A minibinder against a bacterial type I restriction enzyme R protein N-terminal domain-containing protein

Target sequence: MPTEADARIVIDQLLREAGRDITNKAQVSTEEPAADGRADYLLKNSRAQPLAVIEAKRFAVDPYSAKEQAKAYAVSLGVPFVLLSNGQEHYF

Starting binder sequence: RITFENELYKNKNGEYQEVAEKDILFIFKLLAVIAKKVVPKKDFEKFLKKAINTADIILKNYYKGDKKKLKKKIKKLIKKILGLPQ

The predicted pose of the binder on its target:
């Protein structure tokens, strides 16, 4: 996508394929308040407790640029896992 | 492409919080789904080796049950999603 492709469309589809209902806030929360900002995605475990943070960037942006921000959110939310993604490149 | 950093995150008490079997399986299902889209097929076996290494790290720090049994389930799941021989 050479223009303003939204990596969130790709990430949403990946989450659905992996079995998450992104409309169910007991499984996935978007724009979740954390530390000094908002995490793009918070994935929740079967008890609706924080499991993972996903930080999404546009296709043109190296998703690793969000590493420190995502780390701060992970510490704030108490989650064990972080995924950085622009829809094409992913860091876990 | 997908890169494993293998960085572990602790909870607010400075401890590695226990993660249930089904949540660990979900994480590796998501990683395999990603790999299916962004990893060339010729590199699927290489991805599997890296994912199992990451699984060892995760199981060591986050899982209190039978690690060998869960690792076999993770490997089977990844192979199924990527279409690799069991």
């Amino acid at each position: 996508m050479p223009t303003e492709a939204d990596a969130r469309i790709v990430i949403d589809q990946l989450l659905r394929e992996a079995g998450r209902d992104i409309t169910n806030k007991a499984q996935v929360s978007t724009e979740e308040p954390a530390a000094d900002g908002r995490a793009d995605y918070l994935l929740k475990n079967s008890r609706a407790q924080p499991l993972a943070v996903i930080e999404a960037k546009r296709f043109a942006v190296d998703p690793y640029s969000a590493k420190e921000q995502a780390k701060a959110y992970a510490v704030s939310l108490g989650v064990p896992f972080v995924l950085l993604s622009n829809g094409q490149e992913h860091y876990f | 492409r997908i890169t494993f950093e293998n960085e572990l995150y602790k909870n607010k008490n400075g401890e590695y919080q226990e993660v249930a079997e089904k949540d660990i399986l979900f994480i590796f299902k998501l990683l395999a789904v990603i790999a299916k889209k962004v990893v060339p097929k010729k590199d699927f076996e290489k991805f599997l080796k890296k994912a199992i290494n990451t699984a060892d790290i995760i199981l060591k720090n986050y899982y209190k049950g039978d690690k060998k049994k869960l690792k076999k389930k993770i490997k089977k799941l990844i192979k199924k999603i990527l279409g690799l021989p069991q």

All structures and outcomes here were computed by a structure prediction model, and real binding may differ.

The first trial, T3I in the binder's first strand, was computed to be favorable. Like threonine, isoleucine formed backbone hydrogen bonds with target H90 and F92 and lay against Y91. Elsewhere, binder Y9 gained a hydrogen bond to target K67. Isoleucine keeps the branched shape that suits a strand and may be a better nonpolar partner for the tyrosine ring, although its unchanged contacts leave this uncertain. The variant became the parent.

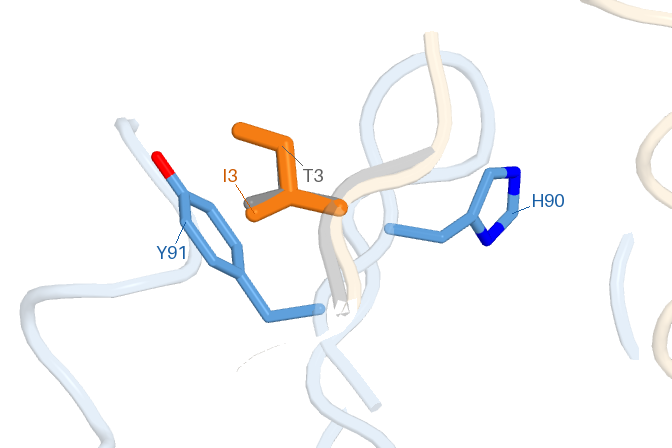
T3I beside target H90 and Y91, with the old side chain in gray, the new one in orange and target residues in blue. Dashes in these pictures mark polar contacts in a single prediction; the description keeps to bonds found in a majority of the models.

The second trial combined Y9L and N11I in the loop after that strand, and was computed to be strongly unfavorable. Binder Y9 had rested against target K71, A74, P80 and V82 while hydrogen bonding to K67, whereas leucine only grazed P80 and F81. Position 11 lost its faint contact with target G78, and binder Y62 lost its hydrogen bond to the P80 backbone and its contact with F81. The loop appeared to have lost an anchor.

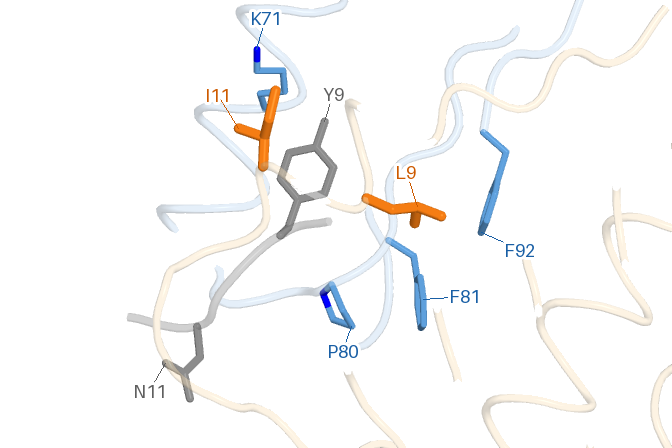
Y9L and N11I, with the old binder laid onto the new pose, near target K71, P80, F81 and F92.

Y9L alone, in the third trial, was also computed to be strongly unfavorable. Leucine reached target K71 and P80, but gave up A74, V82 and the hydrogen bond to K67. This substitution was thus sufficient for a large penalty. The site probably suits tyrosine because a broad ring can cover its nonpolar surface while the hydroxyl meets a polar partner.

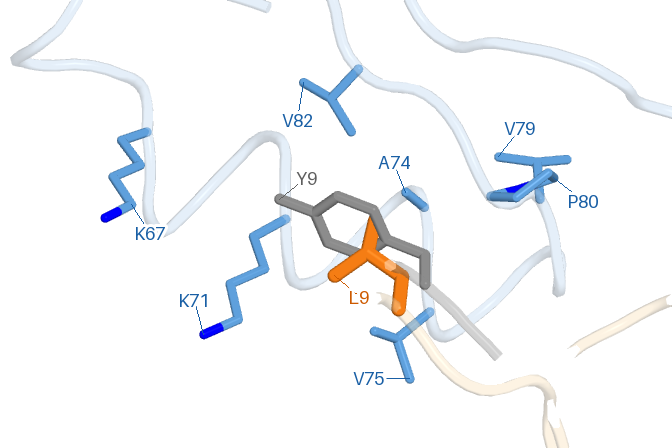
Y9L among target K67, K71, A74, P80 and V82.

Pairing N11I with K37S in the fourth trial gave a result computed to be strongly unfavorable. Isoleucine now lay against target K71 and A74, which binder Y9 also used, and Y9 lost its hydrogen bond to K67. In the first helix, serine gave up the lysine's salt bridge to target E17 and most of its contact with L14. Either a disturbed loop or the lost ion pair could have contributed.

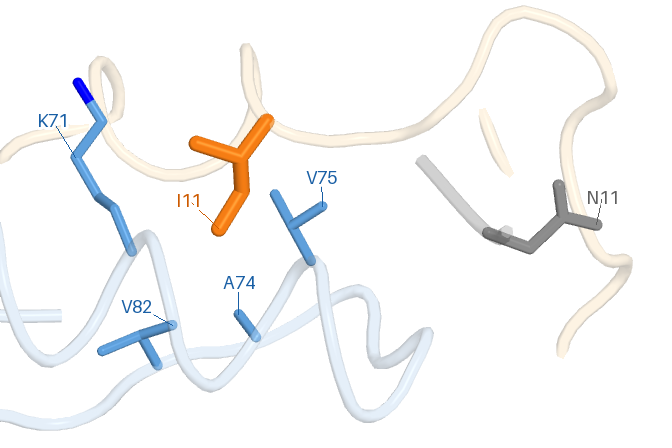
N11I, with the old binder laid onto the new pose, near target K71, A74, V75 and V82.

The fifth trial, I3Q with F4V, was computed to be highly unfavorable. Glutamine preserved the strand pairing and the contact with target Y91, but valine scarcely reached F92, against which the phenylalanine had rested. Binder T54 and I58, in the second helix, also lost contact with F92. The smaller side chain may have loosened the cluster around this target ring, though its effect was not separated from that of I3Q.

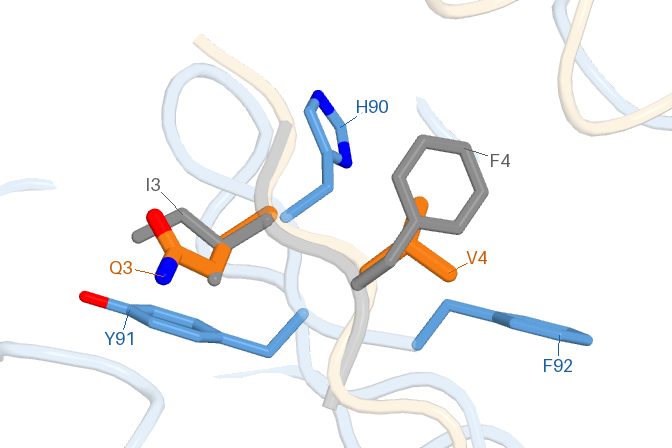
I3Q and F4V beside target H90, Y91 and F92.

In the sixth trial, Y9L and K37S together were computed to be strongly unfavorable. Leucine again retained only target K71 and P80, serine lost the salt bridge to E17, and binder Y62 lost its bond to the P80 backbone. Since Y9L had been so costly alone, the result said little about position 37.

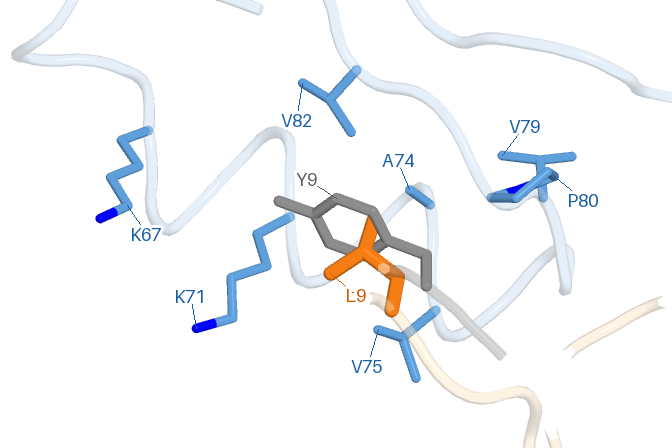
Y9L near target K67, K71, A74, P80 and V82.

D23M, in the binder's first helix, was computed to be strongly unfavorable in the seventh trial. Methionine kept the contacts with target N45 and L51 but lost the aspartate's hydrogen bond to the S46 backbone. Binder K22 and F26 also drew away from target S46 and L51, respectively. A short hydrogen-bond acceptor seems to fix this part of the helix against the target loop in a way that a flexible nonpolar chain cannot.

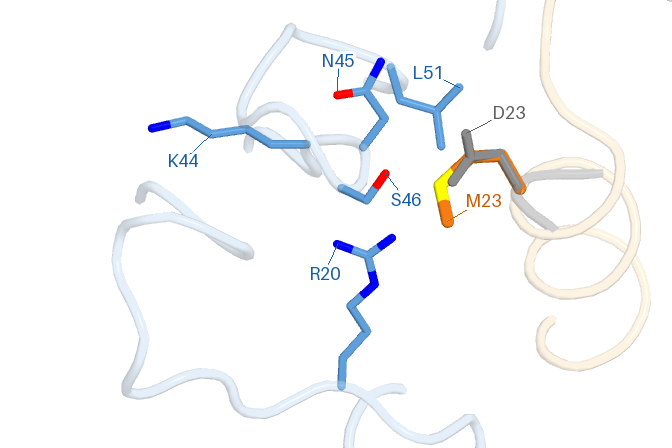
D23M beside target R20, N45, S46 and L51.

The eighth trial introduced I2S and K22L, a pair computed to be unfavorable. Binder I2 had rested on target H90, whereas serine only brushed Y91. The backbone hydrogen bonds from binder R1 and I3 to target H90 disappeared, as did that from R1 to Q88. Leucine at position 22 lost the contact with target S46. The end of the strand appeared to have peeled away, perhaps for want of a nonpolar side chain to steady it.

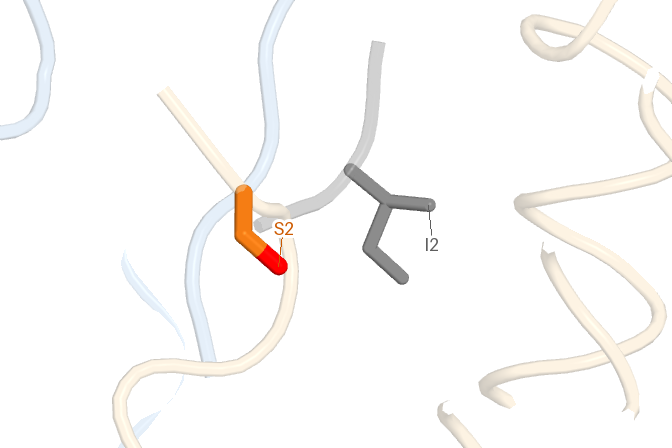
I2S, with the old binder laid onto the new pose and no target residue close enough to be drawn.

For I2F with Y9N, the ninth trial, the outcome was computed to be unfavorable. Phenylalanine kept target H90 and added F92. Asparagine touched target P80 and hydrogen bonded to its backbone, while binder Y62 lost its own bond there. The contacts of Y9 with target K67, K71, A74 and V82 were gone. The penalty was smaller than with Y9L, but either the new hydrogen bond or the added ring might have softened it.

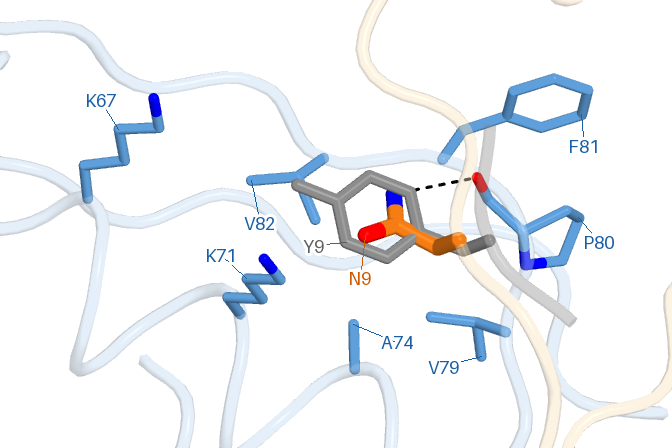
Y9N among target K67, K71, A74, P80 and V82.

The tenth trial, L30F in the first helix, was computed to be about neutral. Phenylalanine kept the leucine's contacts with target L14, L15 and A18 and reached further, to I54 and L83. Binder F26 meanwhile lost target L51. This hydrophobic pocket seemed to have room for a ring, but the wider contact brought no net benefit, and the parent was retained.

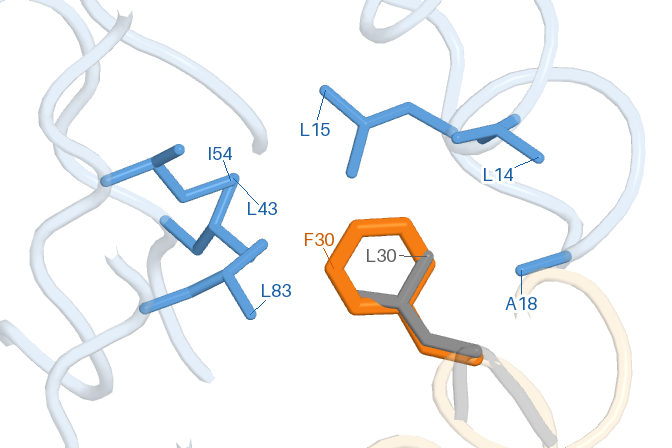
L30F among target L14, L15, A18, I54 and L83.

Two charge reversals, K29E and K37E, made up the eleventh trial and were computed to make little difference. Glutamate at position 29 touched target A18 as lysine had. At position 37 it lost the salt bridge to target E17 and most of the contact with L14. That ion pair therefore looked dispensable, as surface salt bridges often are when water competes for both charges. The parent stayed unchanged.

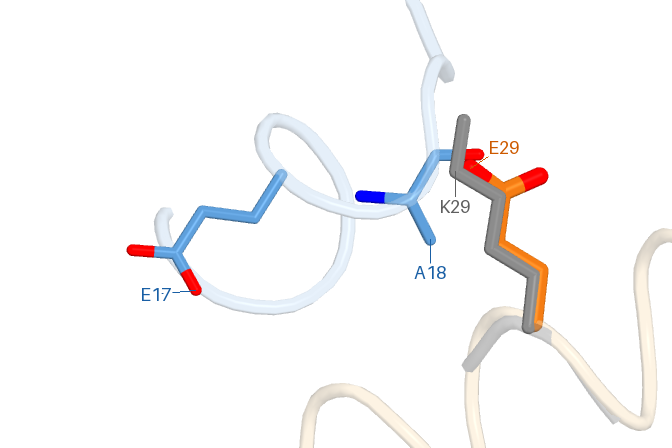
K29E beside target E17 and A18.

The twelfth trial brought together I3M, E7Y and Y9E, and was computed to be strongly unfavorable. Methionine kept the strand contacts. Tyrosine at position 7 lay against target K67, K71 and V82, replacing the glutamate's salt bridges to both lysines, while glutamate at position 9 found no stable partner. Binder E5 also lost its salt bridge to K67. Exchanging the places of the acid and the ring apparently matched neither to its site.

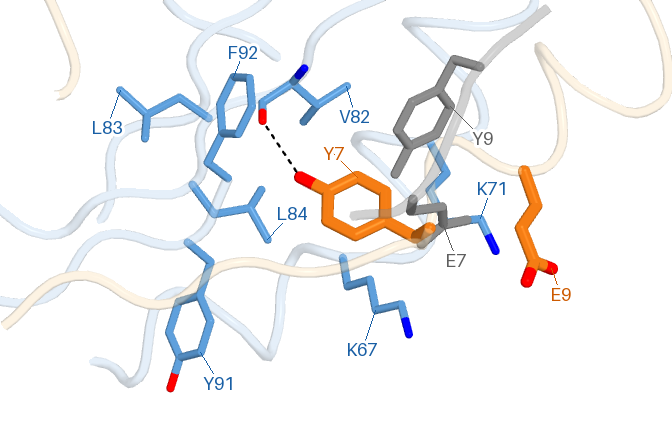
Y9E and E7Y, with the old binder laid onto the new pose, near target K67, K71, V82 and Y91.

N11I, Q17L and L30F, in the thirteenth trial, were together computed to be unfavorable. Position 11 still only skimmed target G78. Leucine at binder loop position 17 kept target P80 but could not replace the glutamine's hydrogen bond to the G78 backbone, and binder Y9 and Y62 lost their hydrogen bonds too. F30 sat in its pocket as before. Because L30F alone had been neutral, the loop substitutions were the likelier cause.

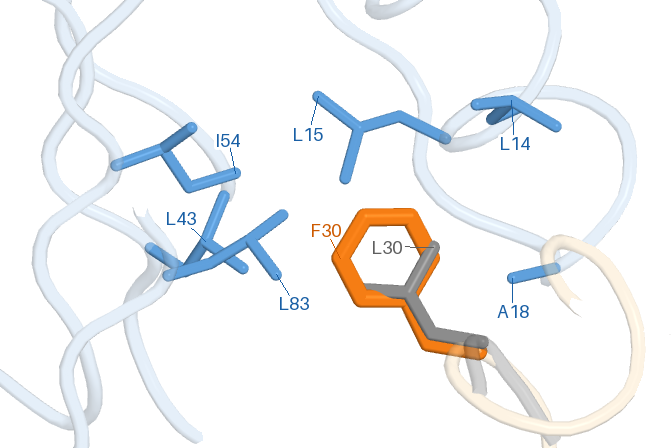
L30F beside target L14, L15, A18, I54 and L83.

In the fourteenth trial, the combination of L30F, K37S and V38T was computed to be favorable. F30 again extended to target I54 and L83, and S37 gave up the salt bridge to E17. At the far end of the first helix, threonine exchanged the valine's contact with target H90 for a hydrogen bond to the Q88 backbone. Threonine offers a hydroxyl in nearly the same shape as valine, which may have helped, but V38T was never tested alone. All three substitutions passed into the new parent.

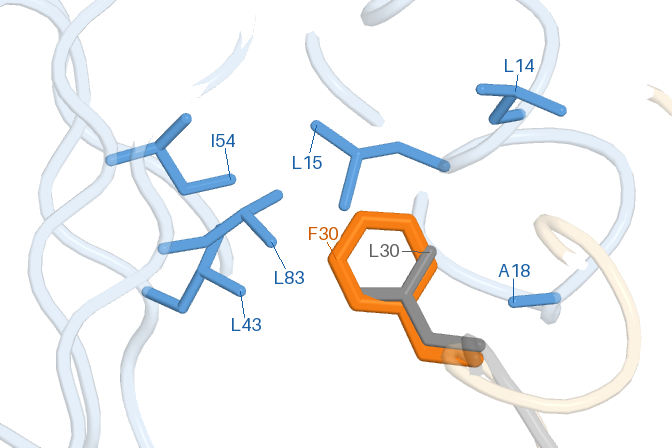
L30F surrounded by target L14, L15, A18, I54 and L83.

The fifteenth trial, L31P, was computed to be severely unfavorable. Binder L31 had rested against target F92, and with proline the model could not place the binder reliably, so no new contacts could be assigned. Proline lacks the amide hydrogen needed within a helix, and it probably distorted the segment carrying much of the hydrophobic interface.

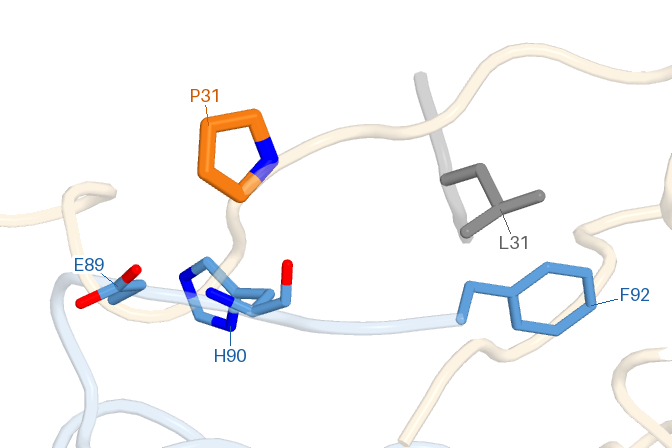
L31P, with the variant laid onto the earlier design's pose, near target E89, H90 and F92.

R1Q with V19T was computed to be favorable in the sixteenth trial. Glutamine kept the backbone hydrogen bonds to target Q88 and H90 but lost the arginine's salt bridge to E89. In the loop before the first helix, valine had lain against target P80 and F81, whereas threonine touched them and L51 only lightly. Binder Q17 also lost its bond to target G78. These losses did not explain the gain. Both substitutions were carried forward in the parent.

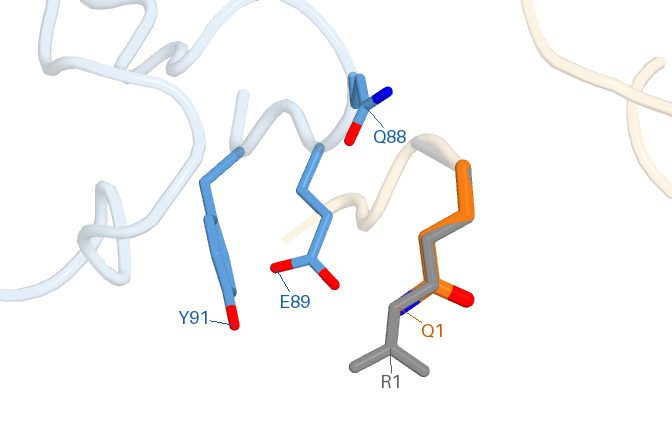
R1Q beside target Q88, E89 and Y91.

The seventeenth trial, with I3F, T19Y and D23H, was computed to be strongly unfavorable. Phenylalanine maintained the strand contacts, and tyrosine settled against target L51 and P80. Histidine kept target N45 and L51 but, like methionine earlier, lost the hydrogen bond to the S46 backbone. A new bond from binder K22 to target S46 accompanied this loss. The result agreed with a preference for aspartate at position 23, although the other two rings may have shared the cost.

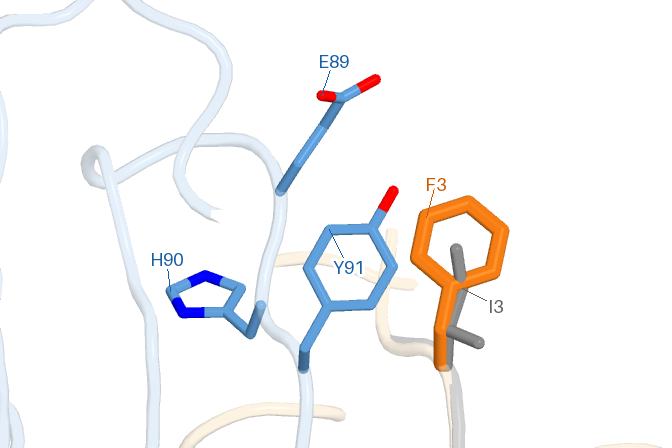
I3F beside target E89, H90 and Y91.

Applied to the current parent in the eighteenth trial, Y9L was computed to be strongly unfavorable. Leucine once more held target K71 and P80 while losing K67, A74 and V82, and binder D23 lost its bond to the target S46 backbone. The substitutions accepted elsewhere had apparently not reduced the dependence on this tyrosine.

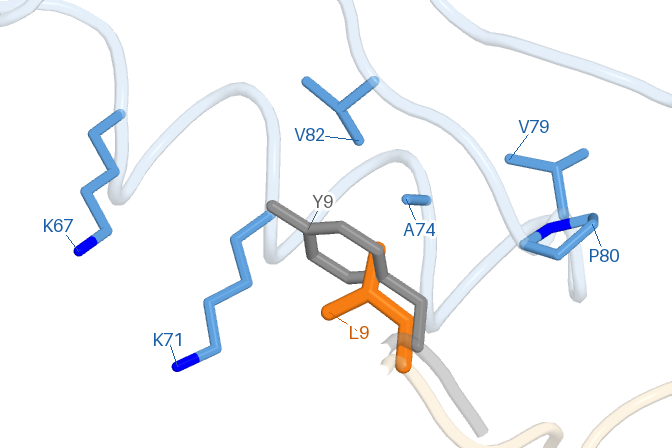
Y9L among target K67, K71, A74, P80 and V82.

The nineteenth trial placed I34K in the first helix and was computed to be strongly unfavorable. Isoleucine had lain against target L83 and H90. Lysine lost L83, touched L14 and hydrogen bonded to H90, while binder Y9 and D23 lost their hydrogen bonds to the target. The new bond probably could not repay the cost of putting a charge in a largely nonpolar site.

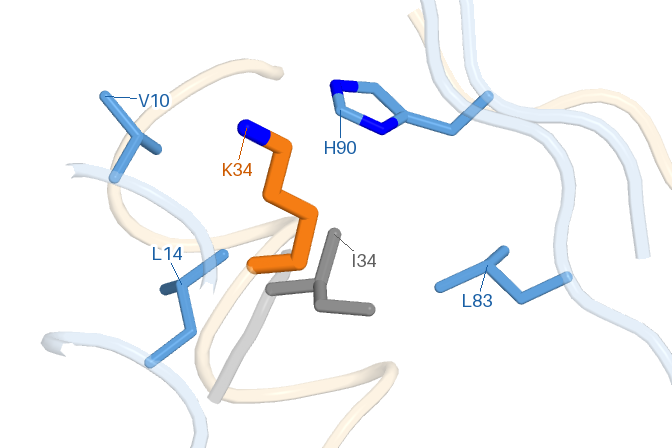
I34K among target V10, L14, L83 and H90.

The best design was the parent from the sixteenth trial, carrying R1Q, T3I, V19T, L30F, K37S and V38T. It was computed to be far more favorable than the starting binder, and its interface was predicted with confidence.

Final binder sequence: QIIFENELYKNKNGEYQETAEKDILFIFKFLAVIAKSTVPKKDFEKFLKKAINTADIILKNYYKGDKKKLKKKIKKLIKKILGLPQ

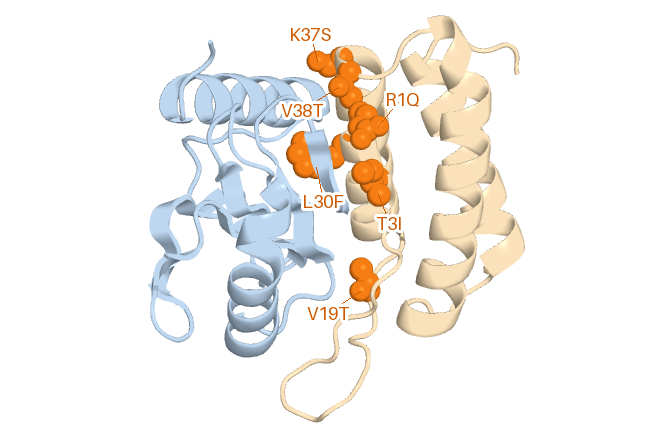
The final complex, with the target in pale blue, the binder in pale orange and side chains that differ from the start as orange spheres.

For this target, the predictions favor a binder strand paired with the backbone from Q88 to F92, with nonpolar side chains at binder positions 2 and 3 and phenylalanine at 4. In the following loop they favor acidic residues at 5 and 7, facing target K67 and K71, and above all tyrosine at 9, spanning K67, K71, A74, P80 and V82. Along the first helix they favor aspartate at 23 for the target S46 backbone, and a hydrophobic face formed by binder positions 26, 27, 30, 31, 33 and 34, with either leucine or phenylalanine at 30. Binder I58 and Y62 complete the cover of target F81, F92 and P80. The salt bridges from binder positions 1 and 37 appear expendable. The predictions argue against replacing Y9 or D23, putting proline at 31 or lysine at 34 and, on the weaker evidence of combined substitutions, shrinking positions 2 and 4 or making positions 11 and 17 hydrophobic.